Interviewer: A histidine sits on a helix of our target, an ABM domain-containing protein from Mycetocola reblochoni, with several side chains of a 94-residue minibinder gathered around it.

The target is: MTLLSILDIRVPPERVDDLVSRYVGDGVLEASGALTADLAVDDDGSGRVVVTAVWPDRDAYAAWEESPVRTRFAHAIAAAVEGEITASGRTLELVHRS

The starting binder is: SRLLSREAISEFIEELEAEVGKEEAEEIVEKMKEAADRKGITSERFVDVYEKVKVLQKGKPGMLAKELKYIIEQAKKEGKSTEDAIDIFFEDFQ

Predicted starting complex, target first:
Amino acid sequence: MTLLSILDIRVPPERVDDLVSRYVGDGVLEASGALTADLAVDDDGSGRVVVTAVWPDRDAYAAWEESPVRTRFAHAIAAAVEGEITASGRTLELVHRS
Amino acid sequence: SRLLSREAISEFIEELEAEVGKEEAEEIVEKMKEAADRKGITSERFVDVYEKVKVLQKGKPGMLAKELKYIIEQAKKEGKSTEDAIDIFFEDFQ
Repeated sequence: MTLLSILDIRVPPERVDDLVSRYVGDGVLEASGALTADLAVDDDGSGRVVVTAVWPDRDAYAAWEESPVRTRFAHAIAAAVEGEITASGRTLELVHRS
Repeated sequence: SRLLSREAISEFIEELEAEVGKEEAEEIVEKMKEAADRKGITSERFVDVYEKVKVLQKGKPGMLAKELKYIIEQAKKEGKSTEDAIDIFFEDFQ
């Protein structure tokens, strides 16, 4: 069963570029093992950052979520981004993709 | 606040005890205190990073302790000390 994961992060608007730079520069999405992944920011200048990824199955997603590599990235992001961070996430069954 | 800082440190120590056992966790915590002092890493800095990692991990407990355990395990495979592993762990805190 193919999964779509959504991670919704909020940082101070002036820190969005820092967060994006860490995600891109550290190769976070490339290390994940996802089939595809995207990092997007709100186009209205808010501090909202959304990460989506497509996974071949729940085991692939779970392996990433439990990975110490993911924690190393989270650790690096936490250390680099000043100010408050909030985040939430969920998974969905991906039933159609063009 | 000061009370929240104490709670976060106690939570981390408990999480580390769950990963490696109480005796080994005590040894690791002693070495962490020594390294943090040498590197100028304050309790407030540690707590800030600890809480943000929990947020980025969607509230999952124990993730930072698991990362430290992993770094220690990799260091052992490479013939490096626990102190070397702790220095690596703390690189991002500076």

How much do we know about this pair?

Designer: That histidine is the target's H75, and binder helices 3, 4 and 5 all meet it. Every structure and outcome here is computed, not measured, and real binding may differ.

Interviewer: Is binding gained or reduced with E67→K, in binder helix 4?

Designer: Greatly reduced, by prediction. E67 lies against target T71, R72 and H75 and hydrogen-bonds to the histidine. With lysine, no reliable pose emerges, perhaps because its positive charge repels R72.

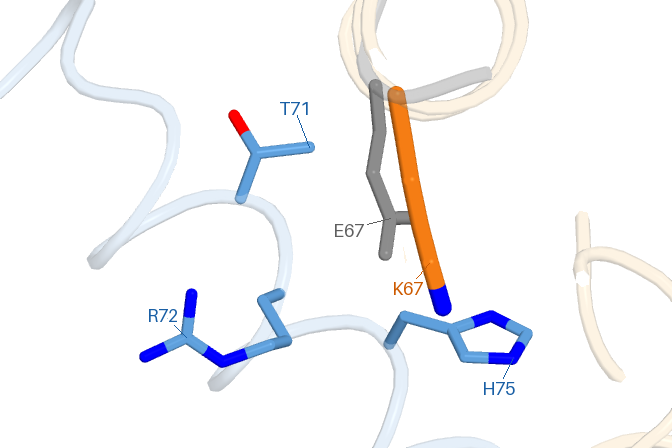
E67→K beside target T71, R72 and H75, with the old side chain gray, the new one orange and target residues blue. These views use one predicted model apiece and draw its polar contacts as dashes; only those that persist from model to model count as bonds in the text.

Interviewer: Does I88→V, in helix 5, leave affinity intact?

Designer: Yes, predicted affinity is about the same. Either side chain only grazes target R72, so the missing methyl group probably matters little. I88 stays.

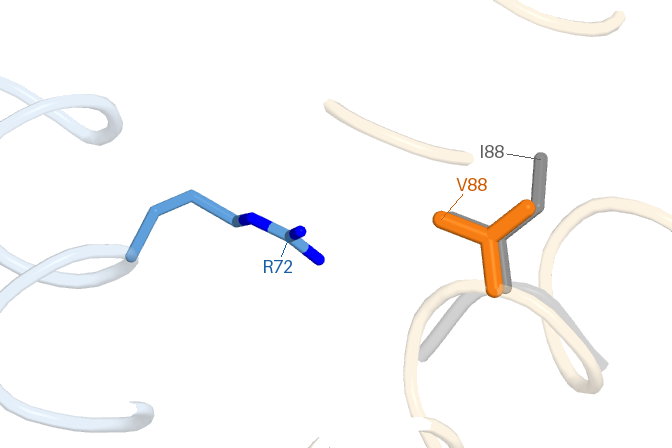
I88→V beside target R72.

Interviewer: What does A18→E do to affinity?

Designer: Nothing meaningful is predicted. Neither residue at this helix 1 position keeps contact with the target, and the starting design remains the running best.

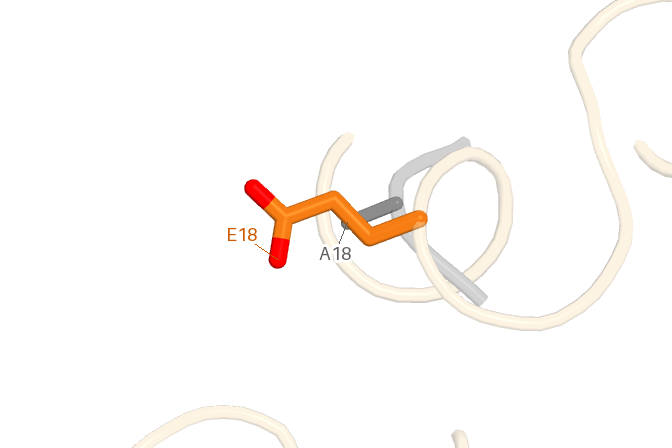
A18→E, with no target residue close enough to draw.

Interviewer: Would K52→A, in helix 3, make a stronger or weaker candidate?

Designer: Weaker, the prediction suggests. K52 rests against target A78 and I85 and hydrogen-bonds to the backbone of V81 and G83. Alanine's side chain cannot make those bonds, and the design's placement becomes uncertain.

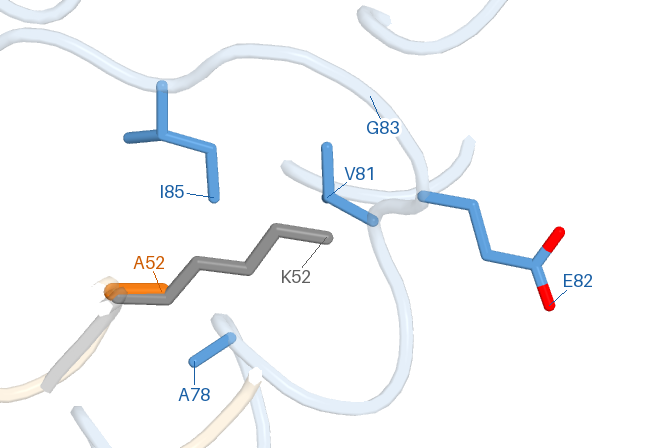
K52→A near target A78, V81, E82, G83 and I85.

Interviewer: Does K33→L make it bind better?

Designer: Yes, predicted binding rises sharply, and this design becomes the running best. Neither residue at this helix 2 position steadily touches the target. Elsewhere, binder D92 gains a backbone hydrogen bond to target H75, and binder V49 loses contact with target A79, which hardly explains the gain. Leucine might stabilize the binder's own fold.

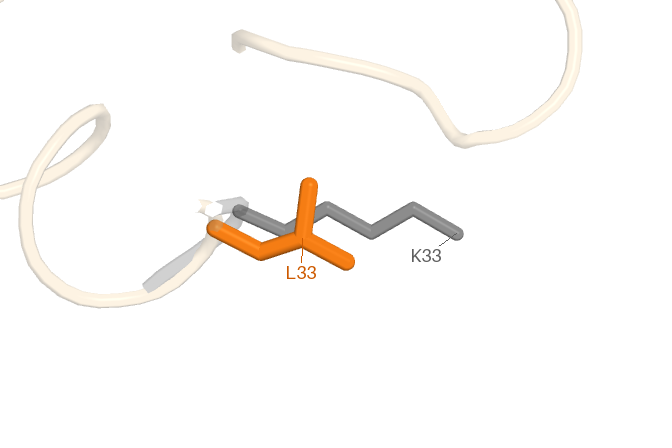
K33→L, with no target residue near enough to show.

Interviewer: Where does E67→Y stand relative to the running best?

Designer: Far behind in predicted binding. In the running best, E67 also forms a salt bridge with target R72. Tyrosine still touches target T71 and R72, but gives up that bridge and the hydrogen bond to H75.

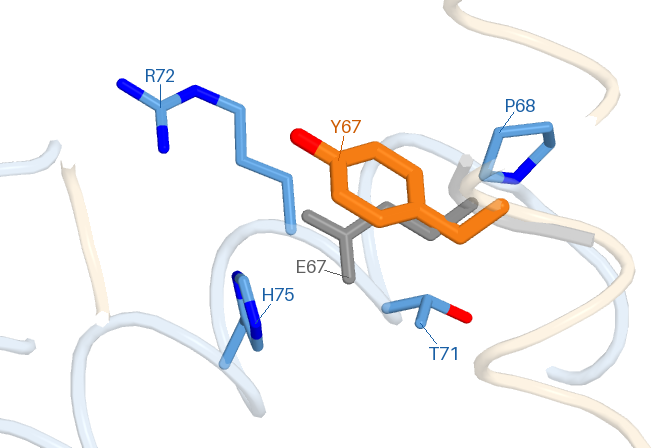
E67→Y near target P68, T71, R72 and H75.

Interviewer: Is binding gained or reduced with E67→Q?

Designer: A large reduction is expected. Glutamine is about glutamate's size and keeps the hydrogen bond to target H75, but loses the packing against it and the salt bridge to R72. That points to the negative charge as important.

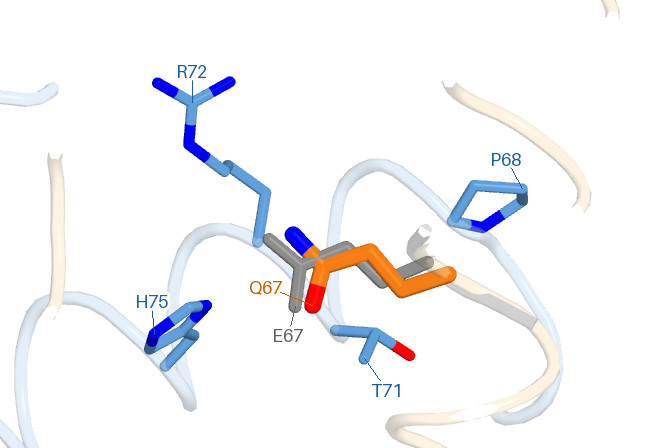
E67→Q near target P68, T71, R72 and H75.

Interviewer: Does E67→L leave affinity intact?

Designer: No, computed affinity drops steeply. Leucine fits against target T71, R72 and H75, but forms neither the salt bridge nor the hydrogen bond. Filling the space seems insufficient, and E67 stays.

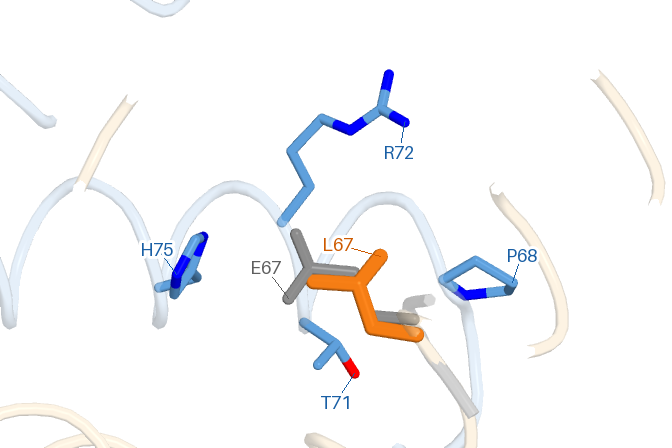
E67→L near target P68, T71, R72 and H75.

Interviewer: What does K60→F, in the loop after helix 3, do to affinity?

Designer: It is predicted to lower it. K60 forms a salt bridge with target E65, while phenylalanine only leans on E65 and E66. Nearby, binder Q57 loses its hydrogen bond to target R70, and binder K58 its bonds to target Y61 and E65. New packing apparently cannot replace that polar network, so K60 stays.

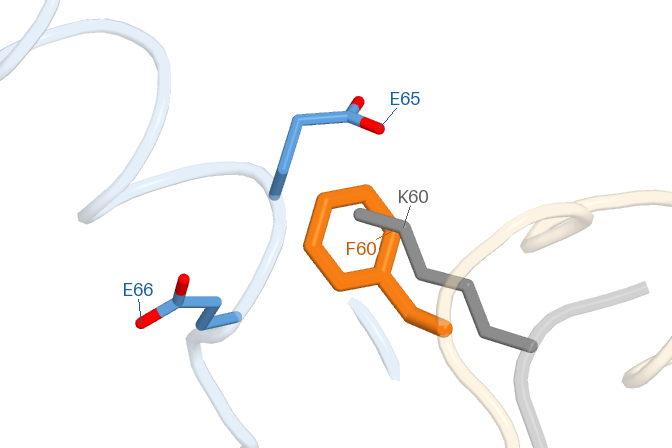
K60→F beside target E65 and E66.

Interviewer: Would F93→Q, in helix 5, make a stronger or weaker candidate?

Designer: Stronger, by prediction, so it joins K33→L in the running best. Phenylalanine rests against target H75, whereas glutamine hydrogen-bonds to it, which may suit that polar ring better. Binder R45 and V49 also gain packing against target A79, and binder K58 against target G89, though binder D92 lets go of H75.

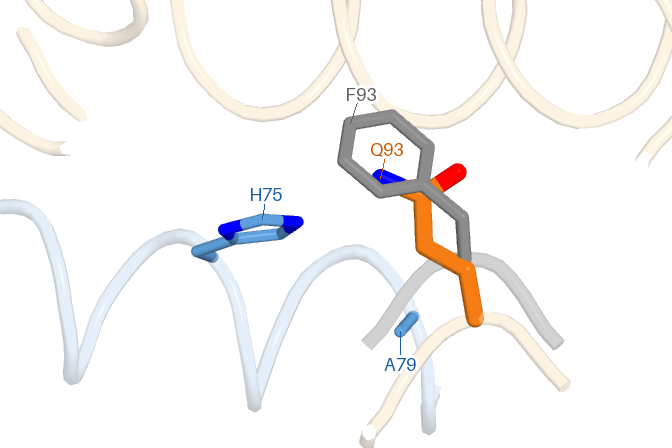
F93→Q near target H75 and A79.

Interviewer: Does K52→Q improve binding?

Designer: No, modelled binding is far worse, and no dependable pose is found. Glutamine is shorter than lysine and neutral, so it may fail to hold the target backbone at V81 and G83.

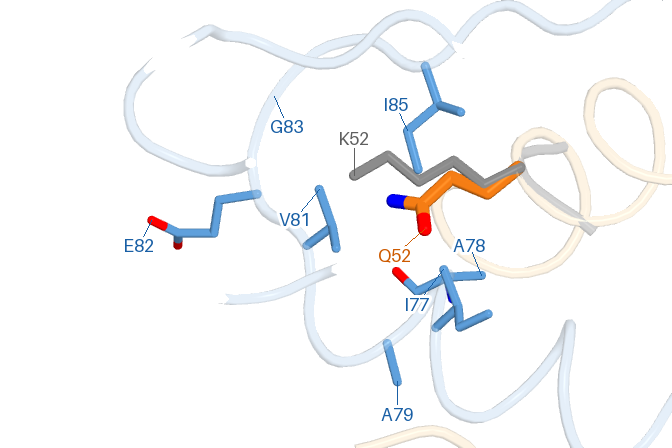
K52→Q laid onto the earlier design's pose, near target A78, V81, G83 and I85.

Interviewer: Where does K52→R stand against the running best?

Designer: Far behind, the prediction says. Arginine keeps lysine's charge and contacts, even adding a hydrogen bond to the backbone of target A78. However, binder V55 loses target I85 and A87, and binder L56 loses target I9. The bulkier tip may disturb this neighbouring nonpolar packing.

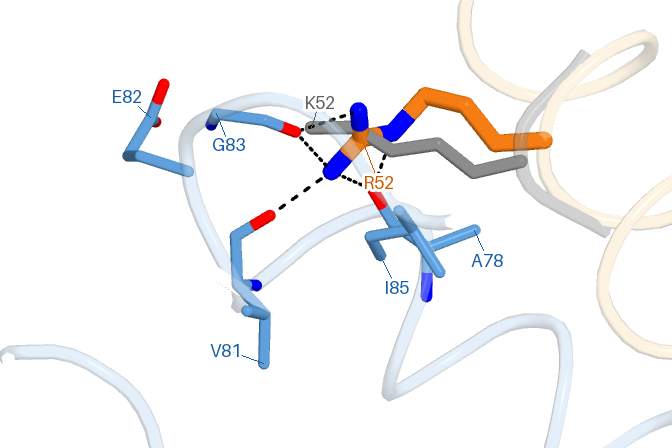
K52→R near target A78, V81, E82, G83 and I85.

Interviewer: Is binding gained or reduced with E91→N, in helix 5?

Designer: Neither; predicted binding is about unchanged, and E91 stays. Its salt bridge to target R72 disappears with asparagine, which makes no lasting target contact. That bridge may be dispensable because binder E67 and D92 also pair with R72.

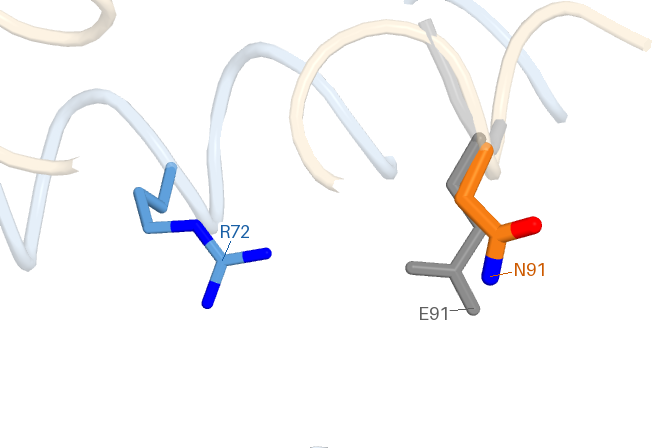
E91→N beside target R72.

Interviewer: Does K52→L leave affinity intact?

Designer: No, expected affinity falls sharply, and the pose is uncertain. Leucine could mimic lysine's nonpolar stem against target A78 and I85, but its side chain offers no hydrogen bonds to the loop between them.

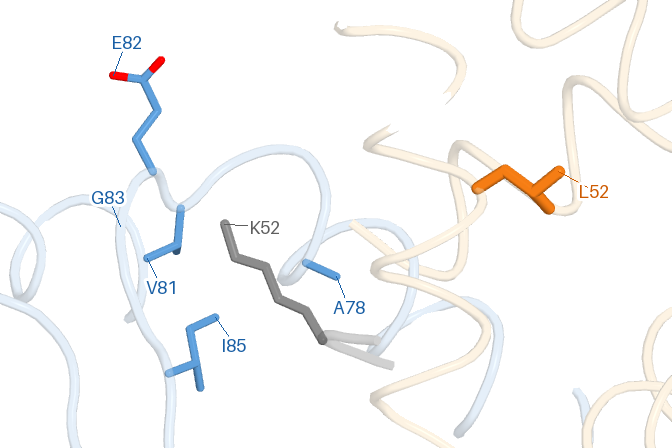
K52→L laid onto the earlier design's pose, near target A78, V81, E82, G83 and I85.

Interviewer: What does K58→N, in the loop after helix 3, do to affinity?

Designer: Computed affinity holds steady, and K58 stays. Lysine hydrogen-bonds to target Y61, pairs with E65 and touches G89, but sits near the positive R70. Asparagine instead hydrogen-bonds to the backbone of G89. That bond and relief from repulsion may offset the losses.

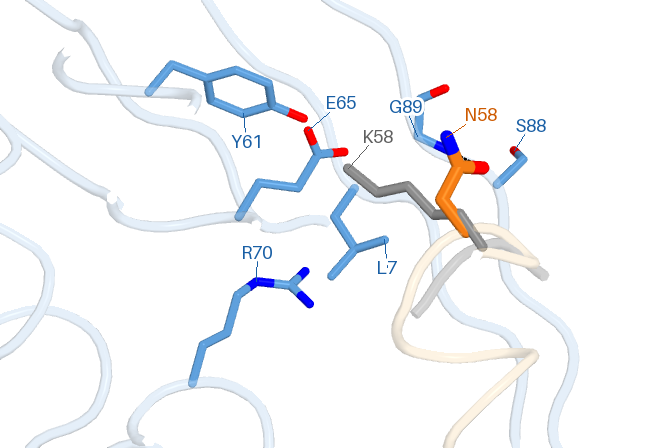
K58→N among target L7, Y61, E65, R70, S88 and G89.

Interviewer: Would Q93→H make a stronger or weaker candidate?

Designer: Much weaker, by prediction. Glutamine's hydrogen bond to target H75 goes, the new histidine finds no steady target partner, and the binder sits differently. Perhaps the rigid ring cannot reach where the flexible amide does.

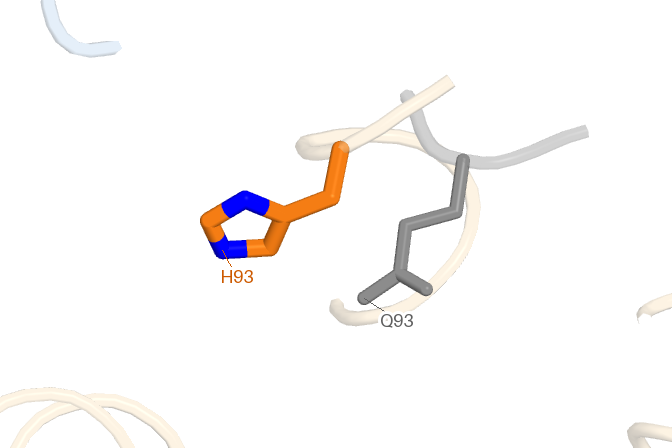
Q93→H with the old binder laid onto the new pose and no target residue close enough to draw.

Interviewer: Does V55→H, in helix 3, make it bind better?

Designer: No, it is predicted to bind far worse. Valine lies across target I85, T86 and A87. Histidine hydrogen-bonds to the backbone of I85 but packs only against T86, and binder Q57 loses its hydrogen bond to target T71. A compact nonpolar side chain seems to fit this stretch better.

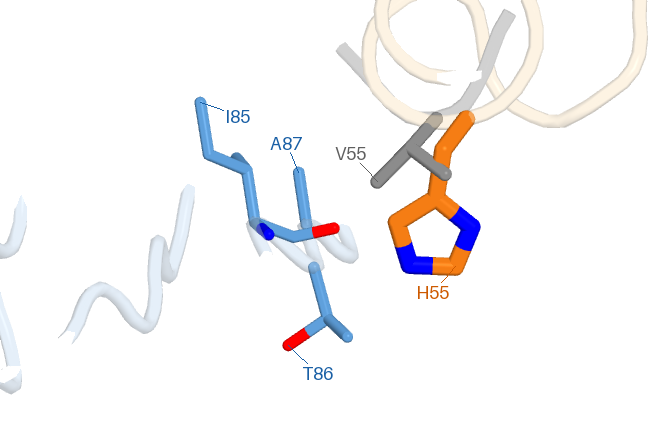
V55→H beside target I85, T86 and A87.

Interviewer: Which design is best overall?

Designer: The one carrying K33→L and F93→Q, predicted to bind far better than the start, with a confidently modelled interface.

Its sequence is: SRLLSREAISEFIEELEAEVGKEEAEEIVEKMLEAADRKGITSERFVDVYEKVKVLQKGKPGMLAKELKYIIEQAKKEGKSTEDAIDIFFEDQQ

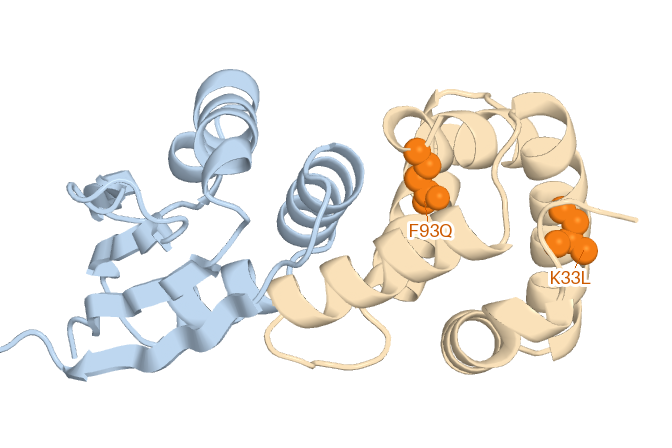
The whole final complex, with the target pale blue, the binder pale orange and the side chains from K33→L and F93→Q as orange spheres.

Interviewer: So what does this target want from a binder?

Designer: The predictions favor glutamate at binder position 67, pairing with target R72 and hydrogen-bonding to H75, and glutamine at 93, bonding to the same histidine. On helix 3 they favor lysine at 52 to reach the target backbone at V81 and G83, and a compact valine at 55 against target I85 to A87. Binder L56 sits among nonpolar target residues, though no edit tests it. Lysine is preferred to phenylalanine at 60, facing target E65, and leucine is favored at 33, away from the interface.

Binder positions 18, 58, 88 and 91 tolerate the edits tried. The predictions argue against removing the negative charge at 67, replacing lysine at 52 even with arginine, and placing histidine at 55 or 93.